# Interface replacements in a minibinder against Immunity protein 50

The target was Immunity protein 50 from Bacteroidota.

Target sequence: MNIEDLSFHDAIIISVAENTVDQSFEFLLSFPTNWDDNVFEPKILRFTDVTFYSVDEIPFNGQPAIVNIESCGAVTKPLNAGLNPFLFTRQKIKILTNAGDRFIEYADCFLLDASK

Starting binder sequence: DPLSVLQKLLRPQSAQALRLLVRSAARQNLDEEQIEIVAESTAEIFAENGLSEEQVEEILEAMAEVFKEYGKPEQFEVLKEAILKLWRSN

Structure prediction before any mutation:
Amino acid sequence: MNIEDLSFHDAIIISVAENTVDQSFEFLLSFPTNWDDNVFEPKILRFTDVTFYSVDEIPFNGQPAIVNIESCGAVTKPLNAGLNPFLFTRQKIKILTNAGDRFIEYADCFLLDASK
Amino acid sequence: DPLSVLQKLLRPQSAQALRLLVRSAARQNLDEEQIEIVAESTAEIFAENGLSEEQVEEILEAMAEVFKEYGKPEQFEVLKEAILKLWRSN
């Protein structure tokens, strides 16, 4: 999906799980589904084939809330250093939170209902 | 996940590298030079892990499924030929 087509404003990052076997990240979010009634539901934002993740700080004064998510465009990455690396691309986004920025470079992303 | 077989047949670092290579290559059209680069990297992983012919075929079948999912089965047939040529020449 194109992550810019969705609004993540006021979603709270509850947890982030990295799976190094399949190179995925899953953000468990408290996601606002009804603005008027202040209803939040658990959602999983999953990123696949992740090659980069950074966090400005580990939140220590409350849970991080997403202000917005911005595209940073596509990035070209090399595989196998040397004379002739294989060049491939990832999508890069910035997740702006009240506790600083996070960046992630990925192939695909999905917003899923949480199983719990 | 068609590439789950990689964890069974390859050392962890090799499985991770091949997964990245295959999933990245399957998303794009590869010219002749890119086919050779991908094939050389794949053949090196096979050699480093001491795979049998049967194990290589099992992995190639899994890779074929990934390329098919991205609509590039003909591209994989070209890649497969290059991989086998390079691997068997070692």

All structures, and all effects on binding, were computed rather than measured.

## Helix 2 and its neighbours

A17V, in binder helix 2, was predicted to improve binding. Ala17 had made no stable target contact, whereas valine just reached target Leu79 and Ala81, and binder Ser41 gained packing against Ala81. The larger nonpolar side chain probably fitted this hydrophobic edge better. The variant became the baseline for further comparison.

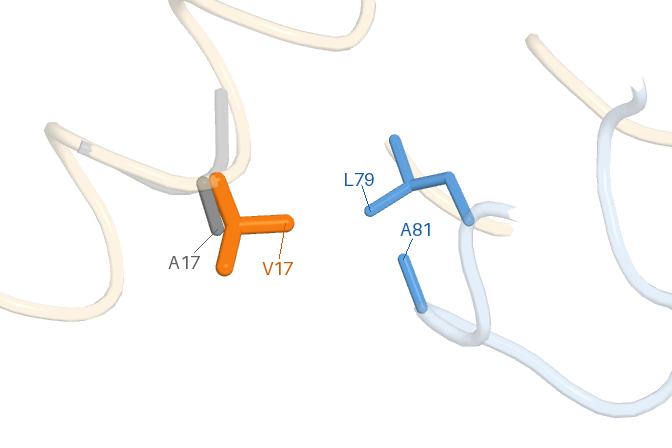
A17V beside target Leu79 and Ala81, with the old side chain gray, the new one orange and target residues blue. Each close-up shows one of several predicted models, with close polar atoms joined by dashes; the text goes by what most predictions agree on, which may be fewer bonds.

R23K/S24V/S41T, spanning helices 2 and 3, was predicted to be strongly deleterious and was discarded. In the baseline, Arg23 formed a salt bridge with target Asp49, Ser24 lay against target Phe88 and hydrogen-bonded to Arg90, and Ser41 met target Ala81. The variant could not be placed reliably on the target, leaving the responsible replacement unknown.

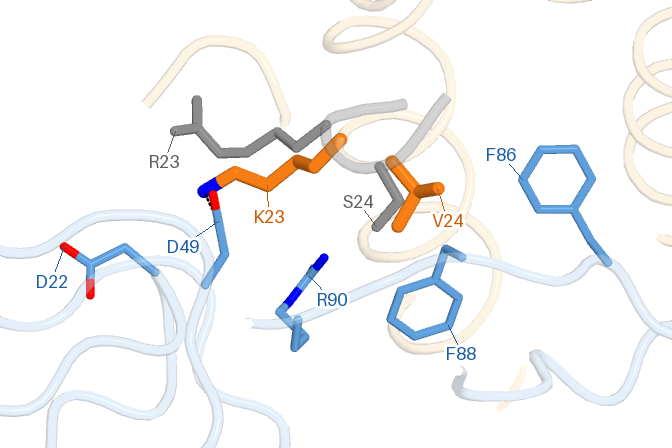
S24V and R23K with target Asp49, Phe88 and Arg90.

Q28M, in the loop after helix 2, was predicted to be neutral. Methionine rested against target Phe86 as glutamine had, and the baseline was kept.

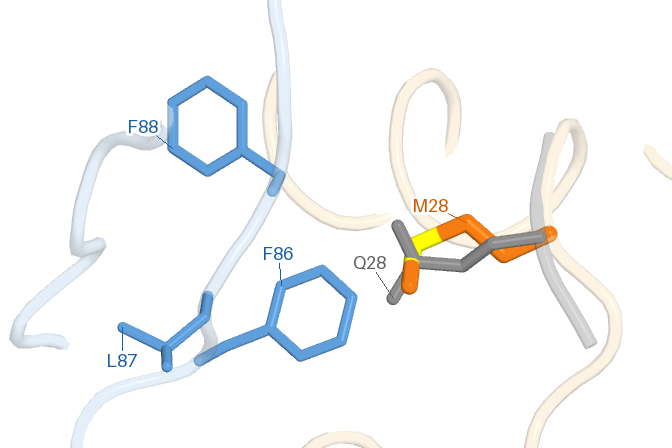
Q28M with target Phe86, Leu87 and Phe88.

With Q7R, in helix 1, predicted affinity rose, and the replacement was retained. Both side chains packed against target Val21, so the contacts did not explain the gain. Longer-range attraction to nearby target Asp22 was one possibility.

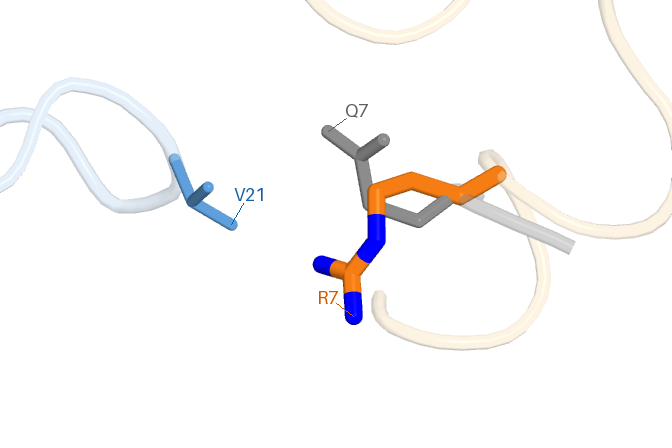
Q7R beside target Val21.

## Helices 2 and 3 along the target's loop and strand

E40D, in helix 3, was predicted to be harmless but no better, and was not adopted. Glu40 had no persistent partner, and the shorter aspartate only grazed target Leu83. Binder Arg19 gained a hydrogen bond to the backbone of target Asp22, without evident benefit.

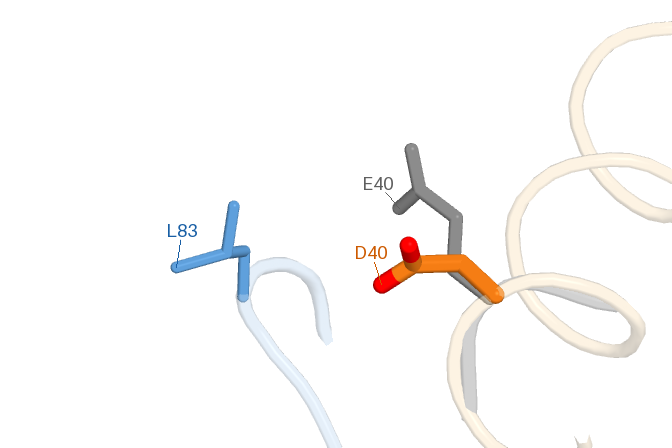
E40D near target Leu83.

Q28M/E44Q/E48K was predicted to be beneficial and became the baseline. Binder position 28 exchanged a hydrogen bond to the backbone of target Leu87 for packing against Phe86 and Phe88, whose rings suit a flexible nonpolar side chain. In helix 3, position 44 still skimmed target Gly82 and position 48 stayed out of contact. Binder Val17 settled against target Leu79, while binder Glu40 engaged target Gly82 and the Leu83 backbone. As Q28M alone had been neutral earlier, the reduced negative charge on helix 3 may have contributed.

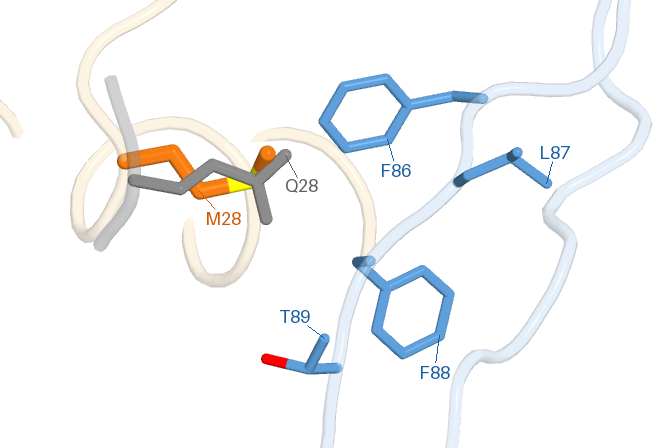
Q28M alongside target Phe86, Leu87, Phe88 and Thr89.

R23A/E40Q/Y70H was expected to hurt severely and was rejected. Ala23 could not keep the salt bridge to target Asp49, and Gln40 let go of target Gly82 and Leu83. In helix 4, His70 lost tyrosine's marginal contact with target Asp108. Binder Met28 also left target Phe88. The lost polar interactions were plausible causes, although their effects could not be separated.

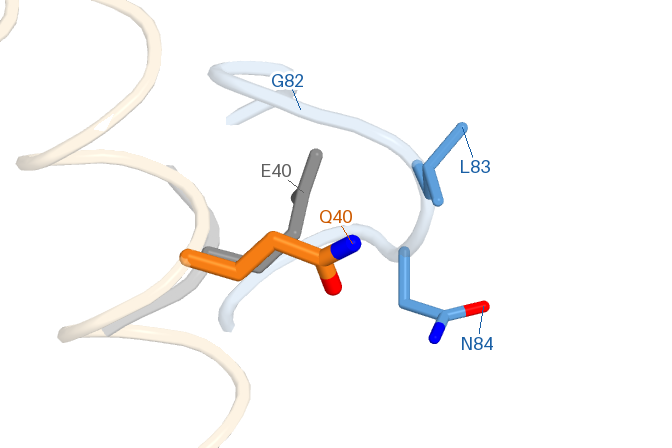
E40Q with target Gly82, Leu83 and Asn84.

Predicted affinity fell steeply with L20Y/R23H/E40Y, which was also dropped. Binder Leu20, in helix 2, had packed against target Leu79 and Phe88, while Arg23 and Glu40 had held target Asp49 and the Leu83 backbone, respectively. Bulky rings may have fitted poorly, but no dependable model of the complex emerged.

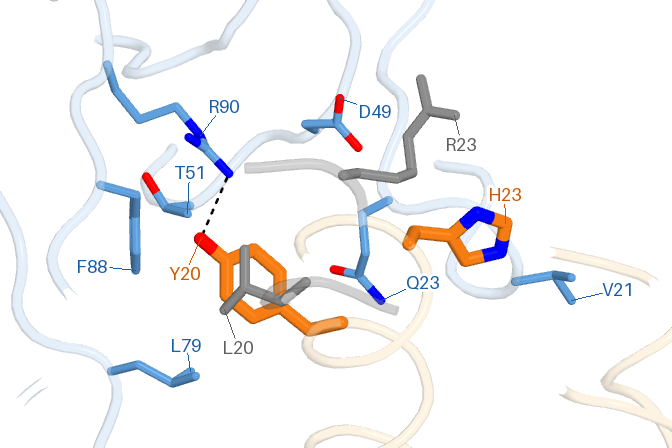
L20Y and R23H with target Asp49, Leu79 and Phe88.

R19K/S24L/V38F was predicted to impair binding greatly and was not kept. Binder Arg19 had bonded to the backbone of target Asp22, Ser24 had bonded to target Arg90, and Val38 had packed against target Phe86. The variant's placement was uncertain, so crowding by the larger leucine and phenylalanine remained a conjecture.

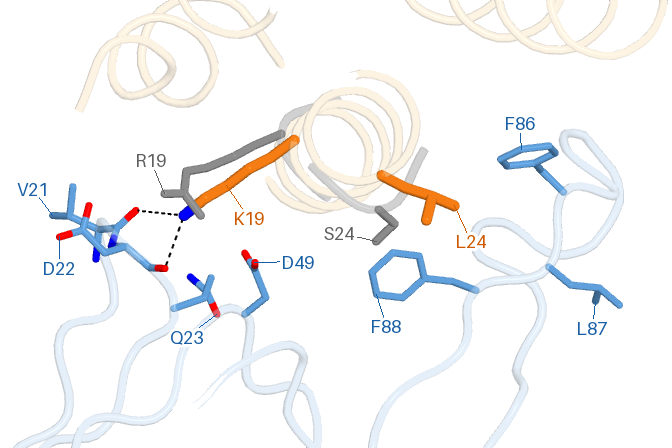
R19K and S24L with target Asp22, Asp49, Phe86 and Phe88.

## The polar rim and the hydrophobic centre

D1G/S14Q/E40D was predicted to be helpful and was carried forward. Glycine removed an N-terminal carboxylate that had lain near target Asp22, probably easing repulsion. Position 14, in helix 2, made no lasting contact before or after. Asp40 kept glutamate's packing and backbone hydrogen bond at target Leu83, while binder Gln44 took over the contact with target Gly82. Binder Gln16 also gained a hydrogen bond to the backbone of target Thr20. No single replacement could be credited, and E40D alone had been neutral on an earlier baseline.

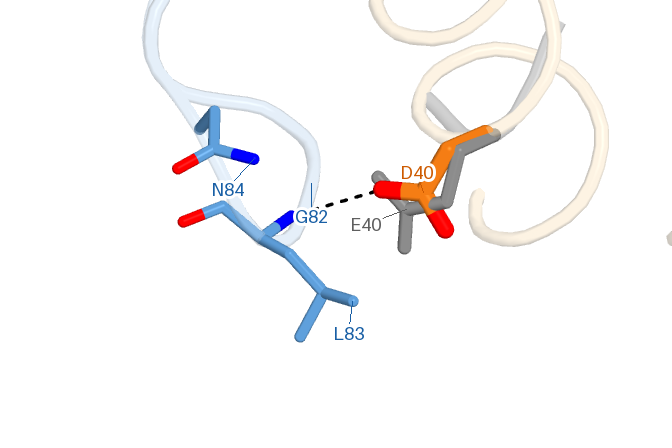
E40D with target Gly82, Leu83 and Asn84.

L21M/I37K/Q44K was predicted to be very harmful and was set aside. Met21 preserved leucine's packing against target Leu79 and Phe86. Lys37, in helix 3, hydrogen-bonded to target Asn84 and the Pro85 backbone but gave up isoleucine's contact with Phe86, and Lys44 left target Gly82. Binder Met28, Asp40 and Ser41 lost interactions too. The new hydrogen bonds apparently could not offset this wider loosening.

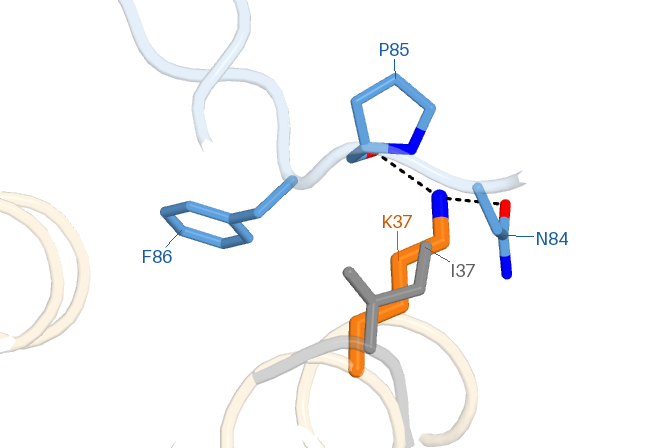
I37K with target Asn84, Pro85 and Phe86.

R19Y/S24A/I37S lowered predicted affinity sharply and was rejected. It removed the binder arginine that now engaged both target Asp22 and Asp49, the hydroxyl bonded to target Arg90, and the isoleucine lying against target Asn84 and Phe86. Any of these losses could have mattered, and the bound arrangement was unresolved.

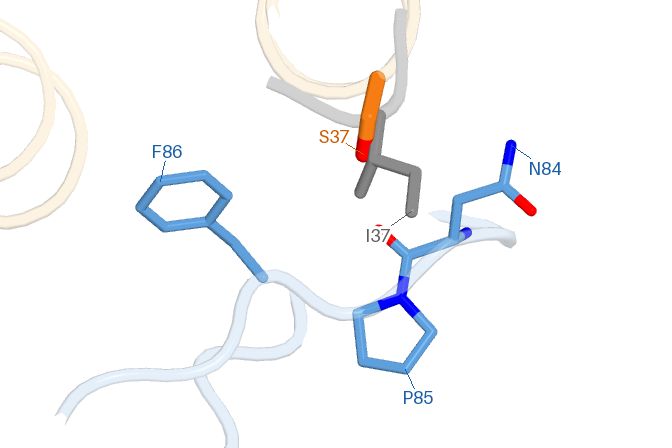
I37S beside target Asn84, Pro85 and Phe86.

Q16E, in helix 2, was predicted to be strongly deleterious, so glutamine stayed. Glutamate lost the hydrogen bond to the backbone of target Thr20 and only brushed Gln23, while binder Met28 slipped off target Phe88. Although similar in size to glutamine, glutamate cannot donate a side-chain hydrogen bond, and its charge may have been unwelcome near target Asp22.

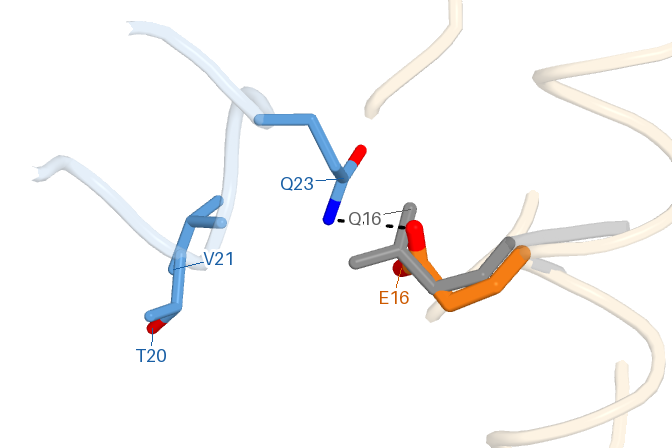
Q16E with target Thr20, Val21 and Gln23.

R19Q/R27D/D40N was expected to hurt badly and was discarded. In helix 2, Arg27 had bonded to the backbone of target Ala107 and paired with Asp108, which an aspartate would probably repel. The variant also neutralized binder Arg19, a partner of target Asp49, and Asp40, a partner of target Leu83. No trustworthy complex was obtained to distinguish these effects.

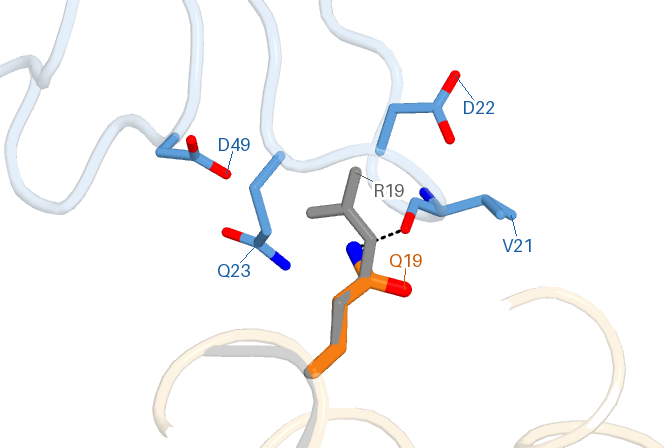
R19Q with target Val21, Asp22, Gln23 and Asp49.

S4D, in helix 1, left predicted affinity essentially unchanged and was not adopted. Neither side chain made sustained contact with the target, which probably explained why the added charge was tolerated.

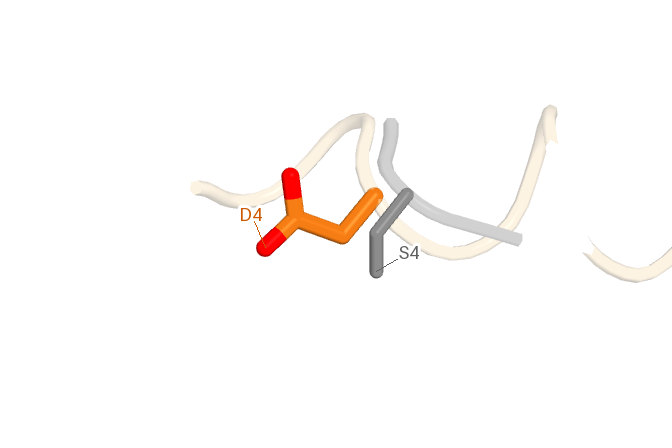
S4D, with no target residue close enough to be drawn.

## The Gly82–Phe86 segment and the target's aspartates

R19I/I37L/V38T was predicted to impair binding severely, and the baseline stood. Isoleucine could not reproduce the polar bonds from binder Arg19 to target Asp22 and Asp49. The other replacements altered the shape and polarity of helix 3 where it had covered target Phe86. The model was too uncertain to reveal new contacts.

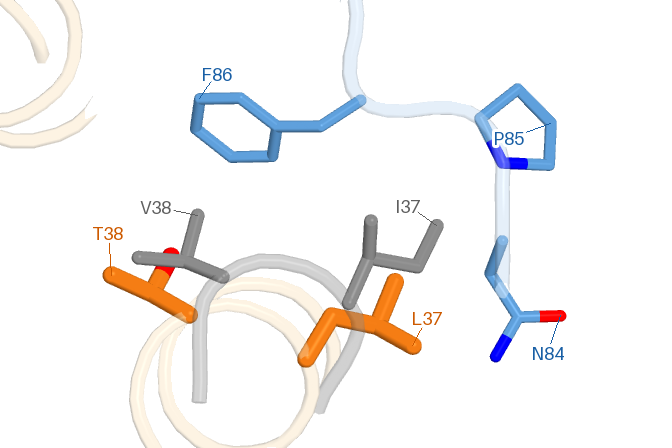
I37L and V38T with target Asn84, Pro85 and Phe86.

With D40R, predicted affinity fell far below the baseline, and aspartate was retained. Arginine lost both the packing and the backbone hydrogen bond at target Leu83, and binder Ser41 and Gln44 disengaged from target Ala81 and Gly82. This suggested that the target loop favored a hydrogen-bond acceptor over a long, positively charged donor.

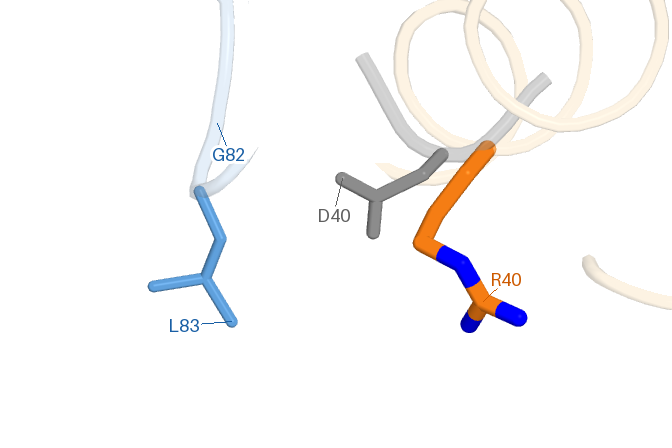
D40R near target Gly82 and Leu83.

Q16L/R23H/R27Q, all in helix 2, was predicted to be highly harmful and was dropped. It removed the amide bonded to target Thr20 and the arginines paired with target Asp49 and Asp108. Weaker polar complementarity was a likely cause, though the variant had no well-defined position on the target.

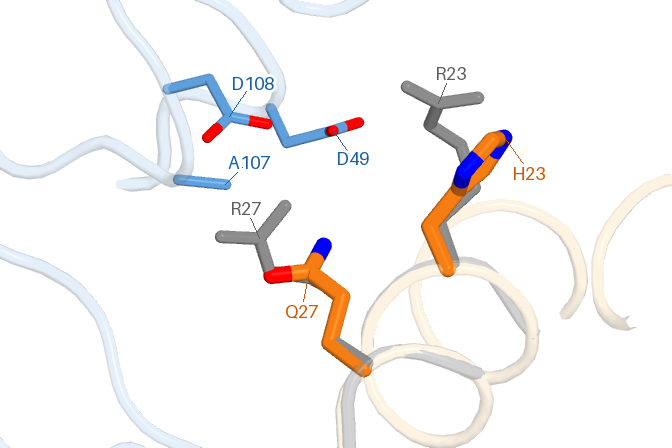
R27Q and R23H, overlaid on the baseline's pose, with target Asp49, Ala107 and Asp108.

D40F was expected to hurt greatly and was not kept. Phenylalanine still packed against target Leu83 but could not hydrogen-bond to its backbone, and binder Gln44 lost target Gly82. Nonpolar contact alone seemed insufficient here.

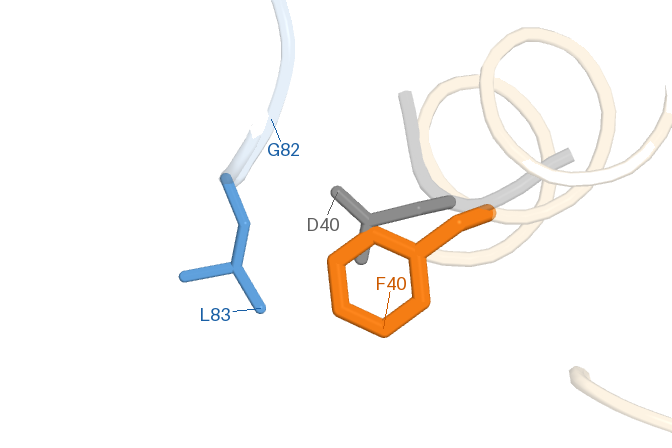
D40F beside target Gly82 and Leu83.

## The interface as a whole

The best design carried D1G/Q7R/S14Q/A17V/Q28M/E40D/E44Q/E48K. Its interface was modelled with confidence, and it was predicted to bind far better than the starting binder.

Final binder sequence: GPLSVLRKLLRPQQAQVLRLLVRSAARMNLDEEQIEIVADSTAQIFAKNGLSEEQVEEILEAMAEVFKEYGKPEQFEVLKEAILKLWRSN

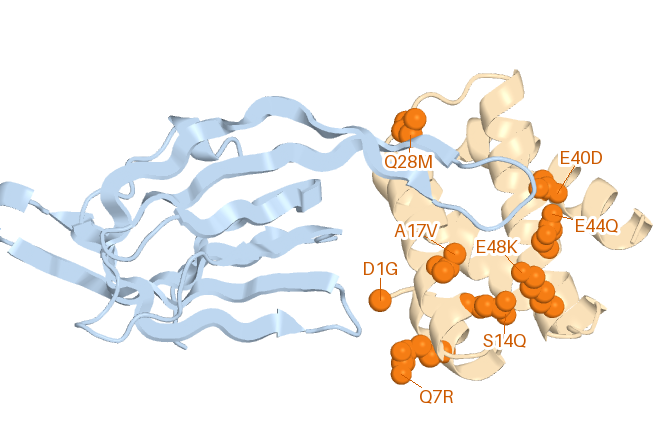
The final complex, with the target pale blue, the binder pale orange and side chains that differ from the start as orange spheres.

The predictions favored aliphatic side chains over target Leu79, Phe86 and Phe88, supplied by binder Val17, Leu20, Leu21, Ala25, Met28, Leu30, Ile37 and Val38. Among them, the small Ser24 reached target Arg90. Around this centre, the favored binder offered Arg19 and Arg23 to target Asp49, Arg27 to target Asp108, and Arg7 to target Val21. Target backbone was best met by a neutral amide at binder position 16, for Thr20, and a carboxylate at position 40, for Leu83, with binder Ser41 and Gln44 packed alongside.

Single replacements argued most directly against glutamate at position 16 and against arginine or phenylalanine at position 40. The predictions also disfavored replacing the helix 2 arginines or Ser24, or disturbing Leu20, Ile37 or Val38, although those positions were changed only in combination.